# Designing a nanobody against a bacterial ArsR family transcriptional regulator

Target sequence: MDYENAAELLKIMGHPTRLRILMHLKNENKCVKNIWESLSLPQANVSQHLILMKNKGILNSERKGSQICYFLNNKSVMNILKYLEGGSDGLNP

Starting nanobody, numbered sequentially along the chain: QVQLQESGGGLVQAGGSLRLSCAASGSISDDDVVGWYRQAPGKQREFVAISINTAIEYAGSVKGRFTISRDNAKNTVYLQMNSLEPEDTAVYYCNVLIGDVSYWGQGTQVTVSA

The predicted pose of the binder on its target:
Amino acid sequence: MDYENAAELLKIMGHPTRLRILMHLKNENKCVKNIWESLSLPQANVSQHLILMKNKGILNSERKGSQICYFLNNKSVMNILKYLEGGSDGLNP
Amino acid sequence: QVQLQESGGGLVQAGGSLRLSCAASGSISDDDVVGWYRQAPGKQREFVAISINTAIEYAGSVKGRFTISRDNAKNTVYLQMNSLEPEDTAVYYCNVLIGDVSYWGQGTQVTVSA
């Protein structure tokens, strides 16, 4: 395991807004407008987090007409999201 | 606490150019997100440009005409605006994200006359 890369990945994912964005992108590409509208967050806040995650290799982007659309292209992130989603079911005794 | 001050706005004829500057009171590194937004009268603030390291995104309406850049030695972010159109008339705001904290300037007016 590359501990430095793994720690950085977890550090970037360790933000509530970034987790909410990642969960929206888990199964499908979404354009910036759809993301900030769906999360009811300011466009600037979402855009900052999106480009940060692109810079760290978690997301990639493509232009679709006049919009910029993002997609998740990191298998480790996908697996972590699946675990976090399923792990809440295992907290009930 | 980082404070941002925009400058370089003004009145310009259509087809003209302006260069906006945004001076930060604290250090900006390549790993910090920098950006520009604008708000026309009666409209919502809209995205113009955003950058971190080598990653850059532009709004479709300004791509090819506007260029975001920075000089970290001067703690300054720039927006070069070419081929200006009346529809570019707005208050332009600088925005940076440093350590998960977002900072905004007070804005500079850009007015493009026909």

None of these binders was made or tested; all structures and binding effects are computed predictions.

## Candidate 1

Problem: In the binder's CDR3, Ser102 hydrogen-bonds to the target's Gln48. What does Ser102Phe do?

Solution: It is predicted to weaken binding sharply, and the complex can no longer be modelled reliably. Phenylalanine has no hydroxyl to offer Gln48, and its ring may be too bulky here. The starting sequence remains the working design.

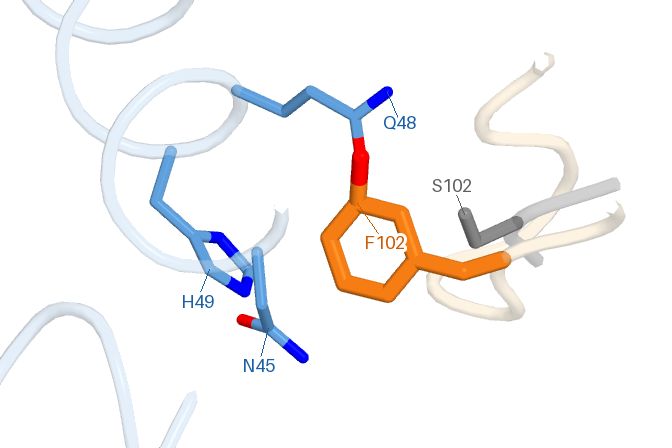
Ser102Phe near Asn45, Gln48 and His49, with the old side chain in gray, the new one in orange and target residues in blue. Only one of the repeated predictions is pictured each time, with dashes for its possible hydrogen bonds; the text counts only contacts that most of the models share.

## Candidate 2

Problem: Asp100, in the binder's CDR3, rests against the target's His15 and forms a salt bridge with its Arg18. How does Asp100Asn fare?

Solution: Predicted binding stays about the same, and Asp100 is kept. The asparagine still touches His15 and hydrogen-bonds to Arg18 and the backbone of target Gly14. Elsewhere, binder Phe47 loses contact with target Ile68, and binder Glu57 with target Ser61. The new hydrogen bonds may make up for the missing charge.

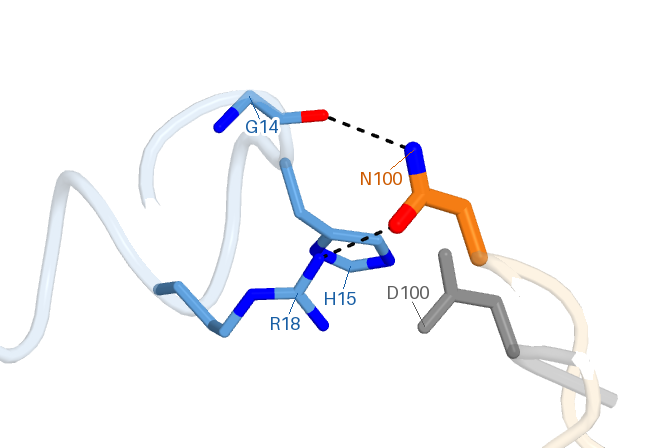
Asp100Asn with target Gly14, His15 and Arg18.

## Candidate 3

Problem: The binder's CDR3 also hydrogen-bonds to target Gln48 through Asn95. What follows from Asn95Ser?

Solution: Little change in binding is predicted. Serine makes the hydrogen bond too, so either small polar side chain seems to serve. The working design retains Asn95.

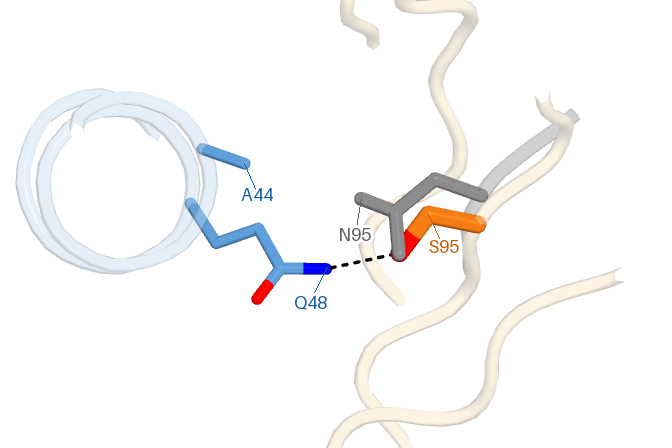
Asn95Ser beside target Ala44 and Gln48.

## Candidate 4

Problem: Binder Glu57, in CDR2, forms a salt bridge with target Lys54, hydrogen-bonds to Ser61 and lies against Ile51 and Ile68. What is the effect of Glu57Met?

Solution: The edit is predicted to diminish binding greatly, leaving no trustworthy model of the complex. Methionine could suit the isoleucines, but it probably cannot replace the carboxylate's polar interactions. Glu57 stays.

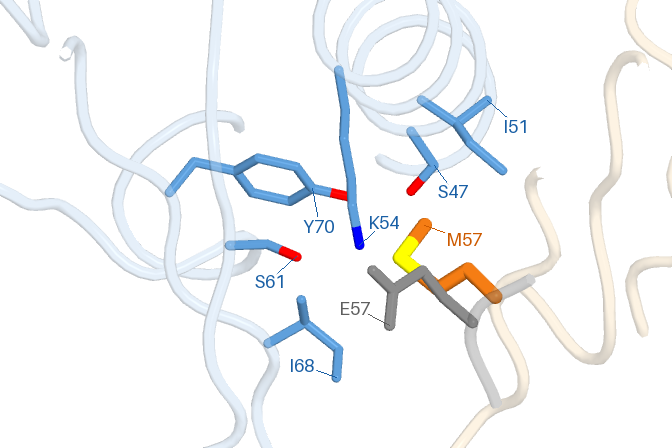
Glu57Met among target Ile51, Lys54, Ser61, Ile68 and Tyr70.

## Candidate 5

Problem: Ile52 in the binder's CDR2 nestles against the target's Ile51, Leu52 and Asn55. How does Ile52Met compare?

Solution: Methionine is predicted to weaken binding and is not adopted. The binder's placement becomes uncertain, but a longer, more flexible side chain may fit this largely hydrophobic patch less well than compact isoleucine.

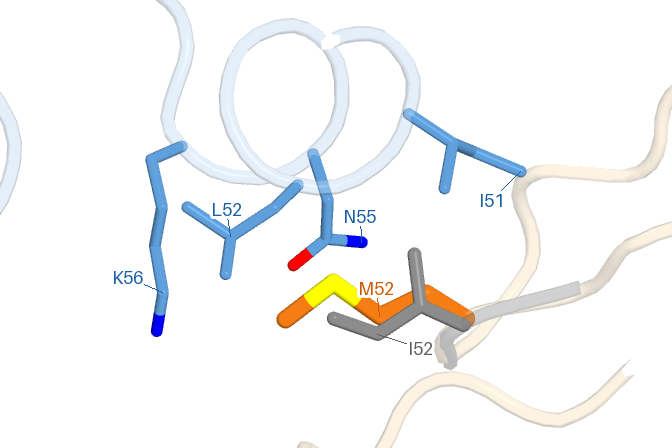
Ile52Met facing target Ile51, Leu52, Asn55 and Lys56.

## Candidate 6

Problem: Binder Asp100 touches target His15 and pairs with Arg18. What happens with Asp100Thr?

Solution: This edit is predicted to diminish binding, so Asp100 remains. Threonine keeps the His15 contact but makes no bond to Arg18. Since neutral asparagine bonded to Arg18 and was tolerated, a polar link there seems to matter more than the charge itself.

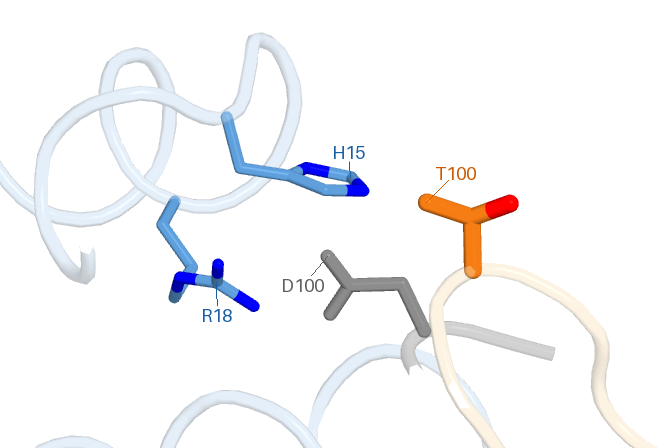
Asp100Thr next to target His15 and Arg18.

## Candidate 7

Problem: Leu97, in the binder's CDR3, leans on target Gln48. What does Leu97Phe change?

Solution: It is predicted to strengthen binding and enters the working design. Phenylalanine holds on to Gln48 and also reaches target His49. Its broad, flat ring likely covers more of this helix than leucine can.

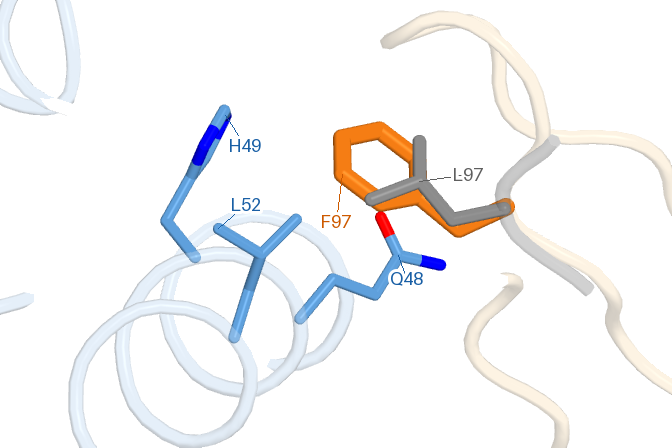
Leu97Phe with target Gln48, His49 and Leu52.

## Candidate 8

Problem: Binder Ile52 contacts the target's Ile51, Leu52 and Asn55. What comes of swapping in its isomer, with Ile52Leu?

Solution: The swap is predicted to weaken binding, and Ile52 stays. Leucine touches the same target residues, so the contacts do not explain the loss. Together with the methionine result, it suggests that isoleucine's branching close to the backbone suits this site.

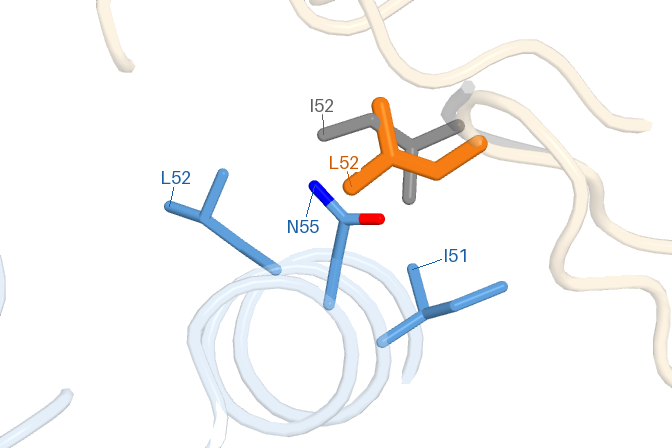
Ile52Leu against target Ile51, Leu52 and Asn55.

## Candidate 9

Problem: In the working design, binder Glu57 pairs with target Lys54, hydrogen-bonds to Ser61 and touches Ile68. How does Glu57Trp perform?

Solution: Tryptophan is predicted to diminish binding severely, with no dependable binding arrangement found. Like methionine, it removes the carboxylate, which is the likely shared cause, and its bulk may add to the trouble. Glu57 is retained.

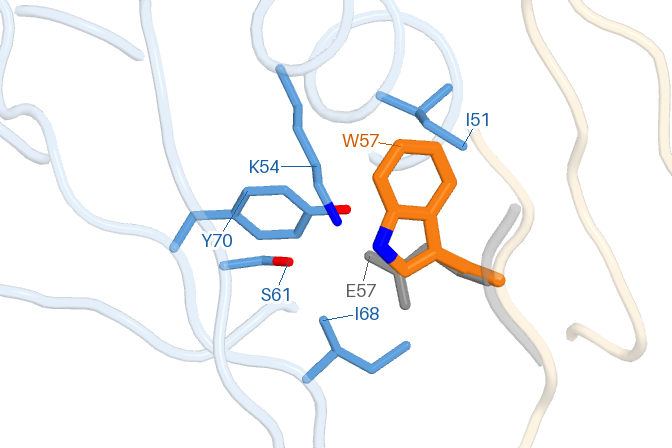
Glu57Trp, laid onto the earlier design's pose, near target Ile51, Lys54, Ser61, Ile68 and Tyr70.

## Candidate 10

Problem: Asn53, in the binder's CDR2, only grazes target Asn55 in the current model. What does Asn53Lys do?

Solution: Predicted binding is essentially unchanged, so Asn53 stays. Lysine lies more fully against Asn55 but brings its positive charge near target Lys56, while binder Ile52 loses touch with target Leu52. These gains and losses may cancel.

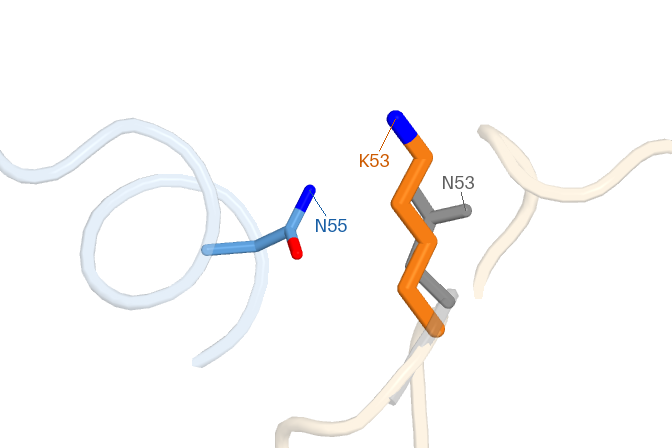
Asn53Lys beside target Asn55.

## Candidate 11

Problem: Binder Ile56, in CDR2, makes only slight contact with target Ile51. What is the result of Ile56Val?

Solution: No appreciable change in binding is predicted. Valine brushes Ile51 just as lightly, suggesting that this position contributes little. The working design keeps Ile56.

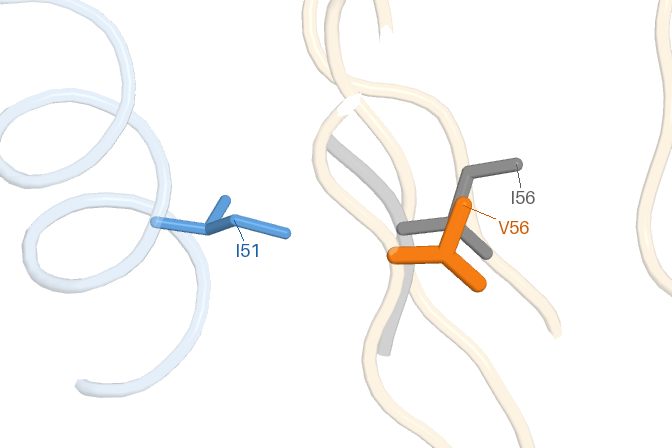
Ile56Val near target Ile51.

## Candidate 12

Problem: Binder Phe97 lies across target Gln48 and His49. What follows from Phe97Thr?

Solution: The edit is predicted to weaken binding drastically, and the model no longer settles on a reliable placement. Small, polar threonine probably cannot cover the surface that the ring does. Phe97 remains.

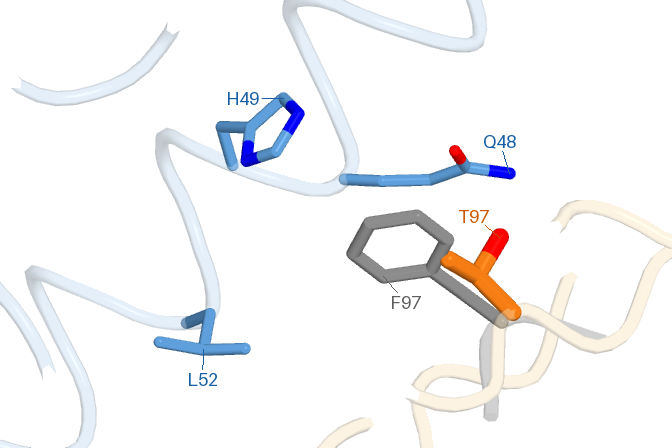
Phe97Thr, laid onto the earlier design's pose, with target Gln48, His49 and Leu52.

## Candidate 13

Problem: Binder Ser102 hydrogen-bonds to target Gln48. How does Ser102Thr fare?

Solution: Threonine is predicted to boost binding and joins Phe97 in the working design. It preserves the hydrogen bond and also presses against Gln48, presumably through its extra methyl group. Binder Asn95 loses its own bond to Gln48, which therefore seems dispensable.

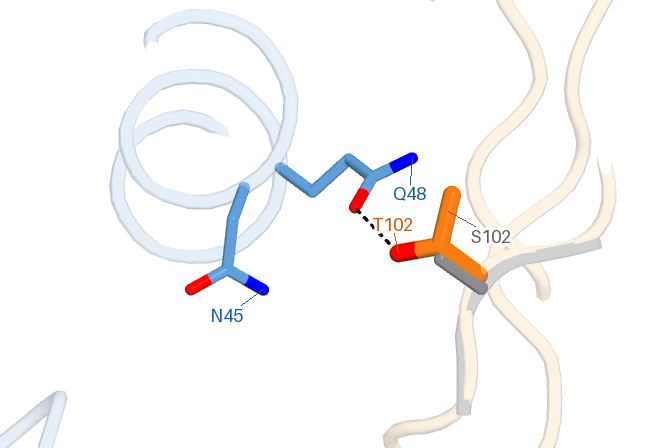
Ser102Thr next to target Asn45 and Gln48.

## Candidate 14

Problem: With Thr102 in place, binder Phe97 still contacts target Gln48 and His49. What does the reversal Phe97Leu do?

Solution: It is predicted to diminish binding, so Phe97 is kept. Leucine touches Gln48 but not His49, supporting the idea that the ring's wider reach is what helps.

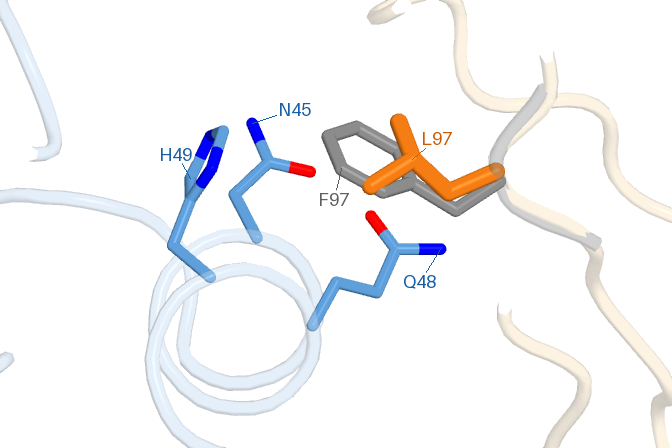
Phe97Leu with target Asn45, Gln48 and His49.

## Candidate 15

Problem: Ala55, in the binder's CDR2, sits against target Ile51. What is the effect of Ala55Asp?

Solution: Aspartate is predicted to strengthen binding and is carried forward with Phe97 and Thr102. Still touching Ile51, it now meets target Lys54 in a salt bridge and target Asn55 in a hydrogen bond, lying close against both. Binder Asp31, in CDR1, also gains a salt bridge to target Lys56. Negative charge appears well matched to this lysine-bearing end of the helix.

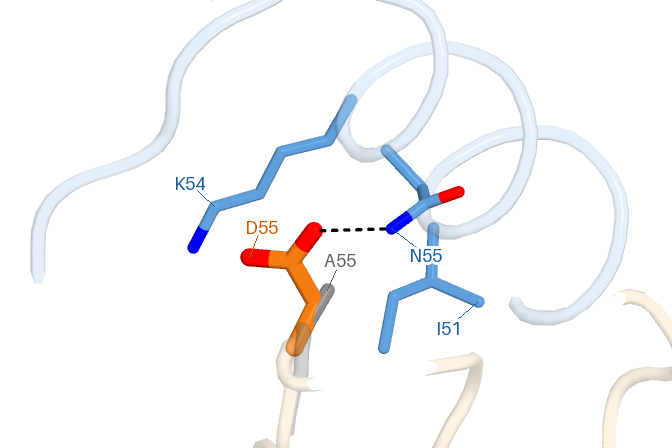
Ala55Asp facing target Ile51, Lys54 and Asn55.

## Candidate 16

Problem: Binder Thr102 both hydrogen-bonds to target Gln48 and rests against it. What happens with Thr102Trp?

Solution: The edit is predicted to weaken binding substantially, and Thr102 stays. Tryptophan keeps both interactions with Gln48 and adds contact with target His49. Binder Asn95 regains its bond to Gln48, binder Phe47 reaches target Gln43, and binder Glu57 trades its hydrogen bond from target Ser61 to Tyr70. These contacts do not readily explain the loss. Given the phenylalanine result, a large ring here may push the binder out of its preferred position.

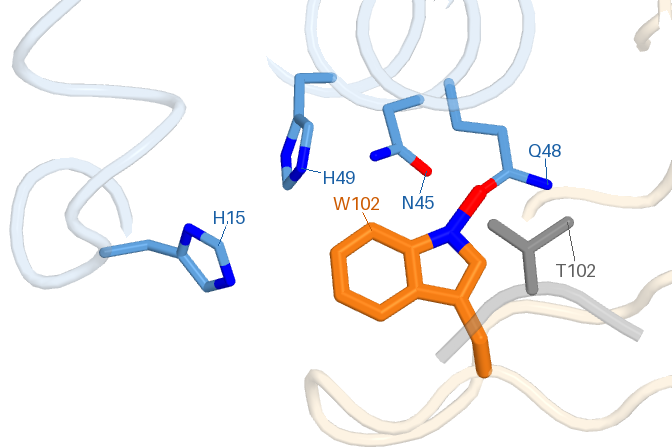
Thr102Trp among target His15, Asn45, Gln48 and His49.

## Candidate 17

Problem: The ring of binder Phe97 covers target Gln48 and His49. What does adding a hydroxyl, with Phe97Tyr, achieve?

Solution: Tyrosine is predicted to diminish binding and is set aside. It retains both contacts and hydrogen-bonds to target Arg18, while binder Phe47 gains contact with target Gln43. The contacts alone do not account for the drop, though stripping water from the hydroxyl may cost more than its new bond returns.

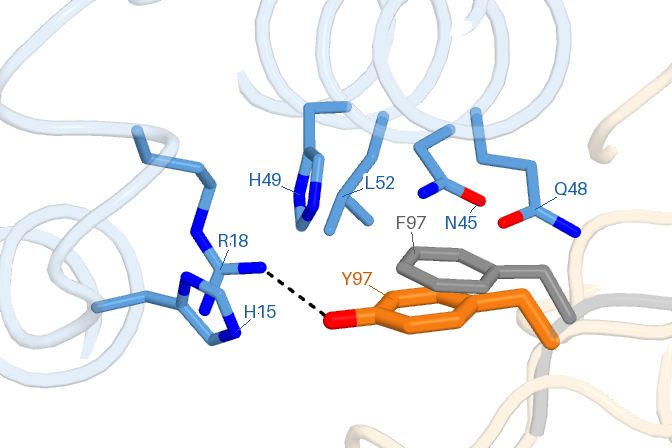
Phe97Tyr with target His15, Arg18, Gln48 and His49.

## Candidate 18

Problem: The working design now carries Asp55, and its Phe97 touches target Gln48 and His49. How does Phe97Leu fare in this setting?

Solution: Leucine is again predicted to weaken binding, keeping Gln48 but losing His49. The ring's advantage seems to persist despite the change in CDR2, and Phe97 stays.

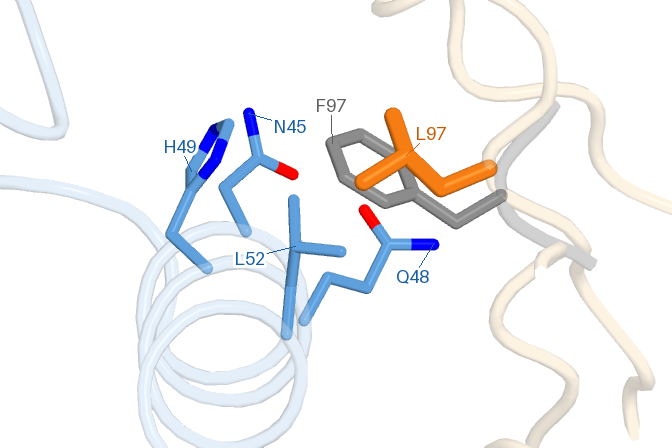
Phe97Leu beside target Asn45, Gln48, His49 and Leu52.

## The final design

The best design overall is candidate 15, which carries Ala55Asp/Leu97Phe/Ser102Thr. Together these edits are predicted to strengthen binding greatly over the starting nanobody, and the interface is modelled with confidence.

Final sequence: QVQLQESGGGLVQAGGSLRLSCAASGSISDDDVVGWYRQAPGKQREFVAISINTDIEYAGSVKGRFTISRDNAKNTVYLQMNSLEPEDTAVYYCNVFIGDVTYWGQGTQVTVSA

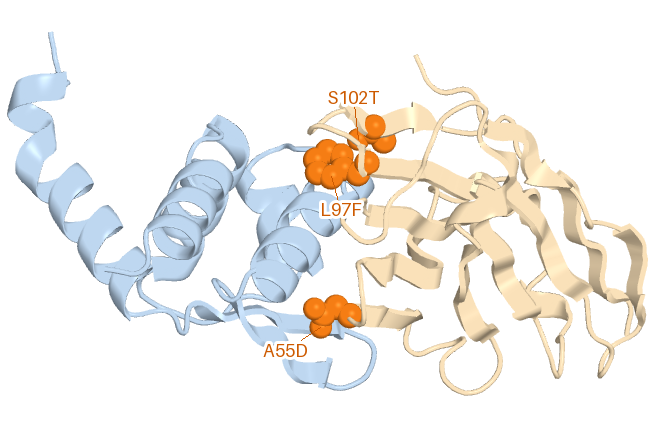
The final complex, with the target in pale blue, the binder in pale orange and the side chains that differ from the start as orange spheres.

## What this target wants from a binder

The predictions favor a binder that covers the target helix running from Gln43 to Lys56. Around target Gln48 and His49, they prefer a plain aromatic ring at binder position 97 and a small hydroxyl-bearing side chain at 102, with threonine ahead of serine. Around target Ile51 and Leu52, they favor isoleucine at binder position 52. Binder Val33 and Ile50 also contact this helix, as do framework Tyr37 and Trp104 at target Ala44, though none of these was varied.

Near target Lys54, the predictions favor acidic side chains at binder positions 55 and 57. At the CDR3 edge of the site, binder position 100 does best with a group that bonds to target Arg18, either aspartate or asparagine. Binder positions 53, 56 and 95 each tolerate the substitution tried.

The predictions argue against large rings at 102, hydrophobic replacements for Glu57, leucine or methionine at 52, threonine at 100, and leucine, threonine or tyrosine at 97. Extra contacts alone are a poor guide, since Trp102 and Tyr97 both add some and are still predicted to diminish binding.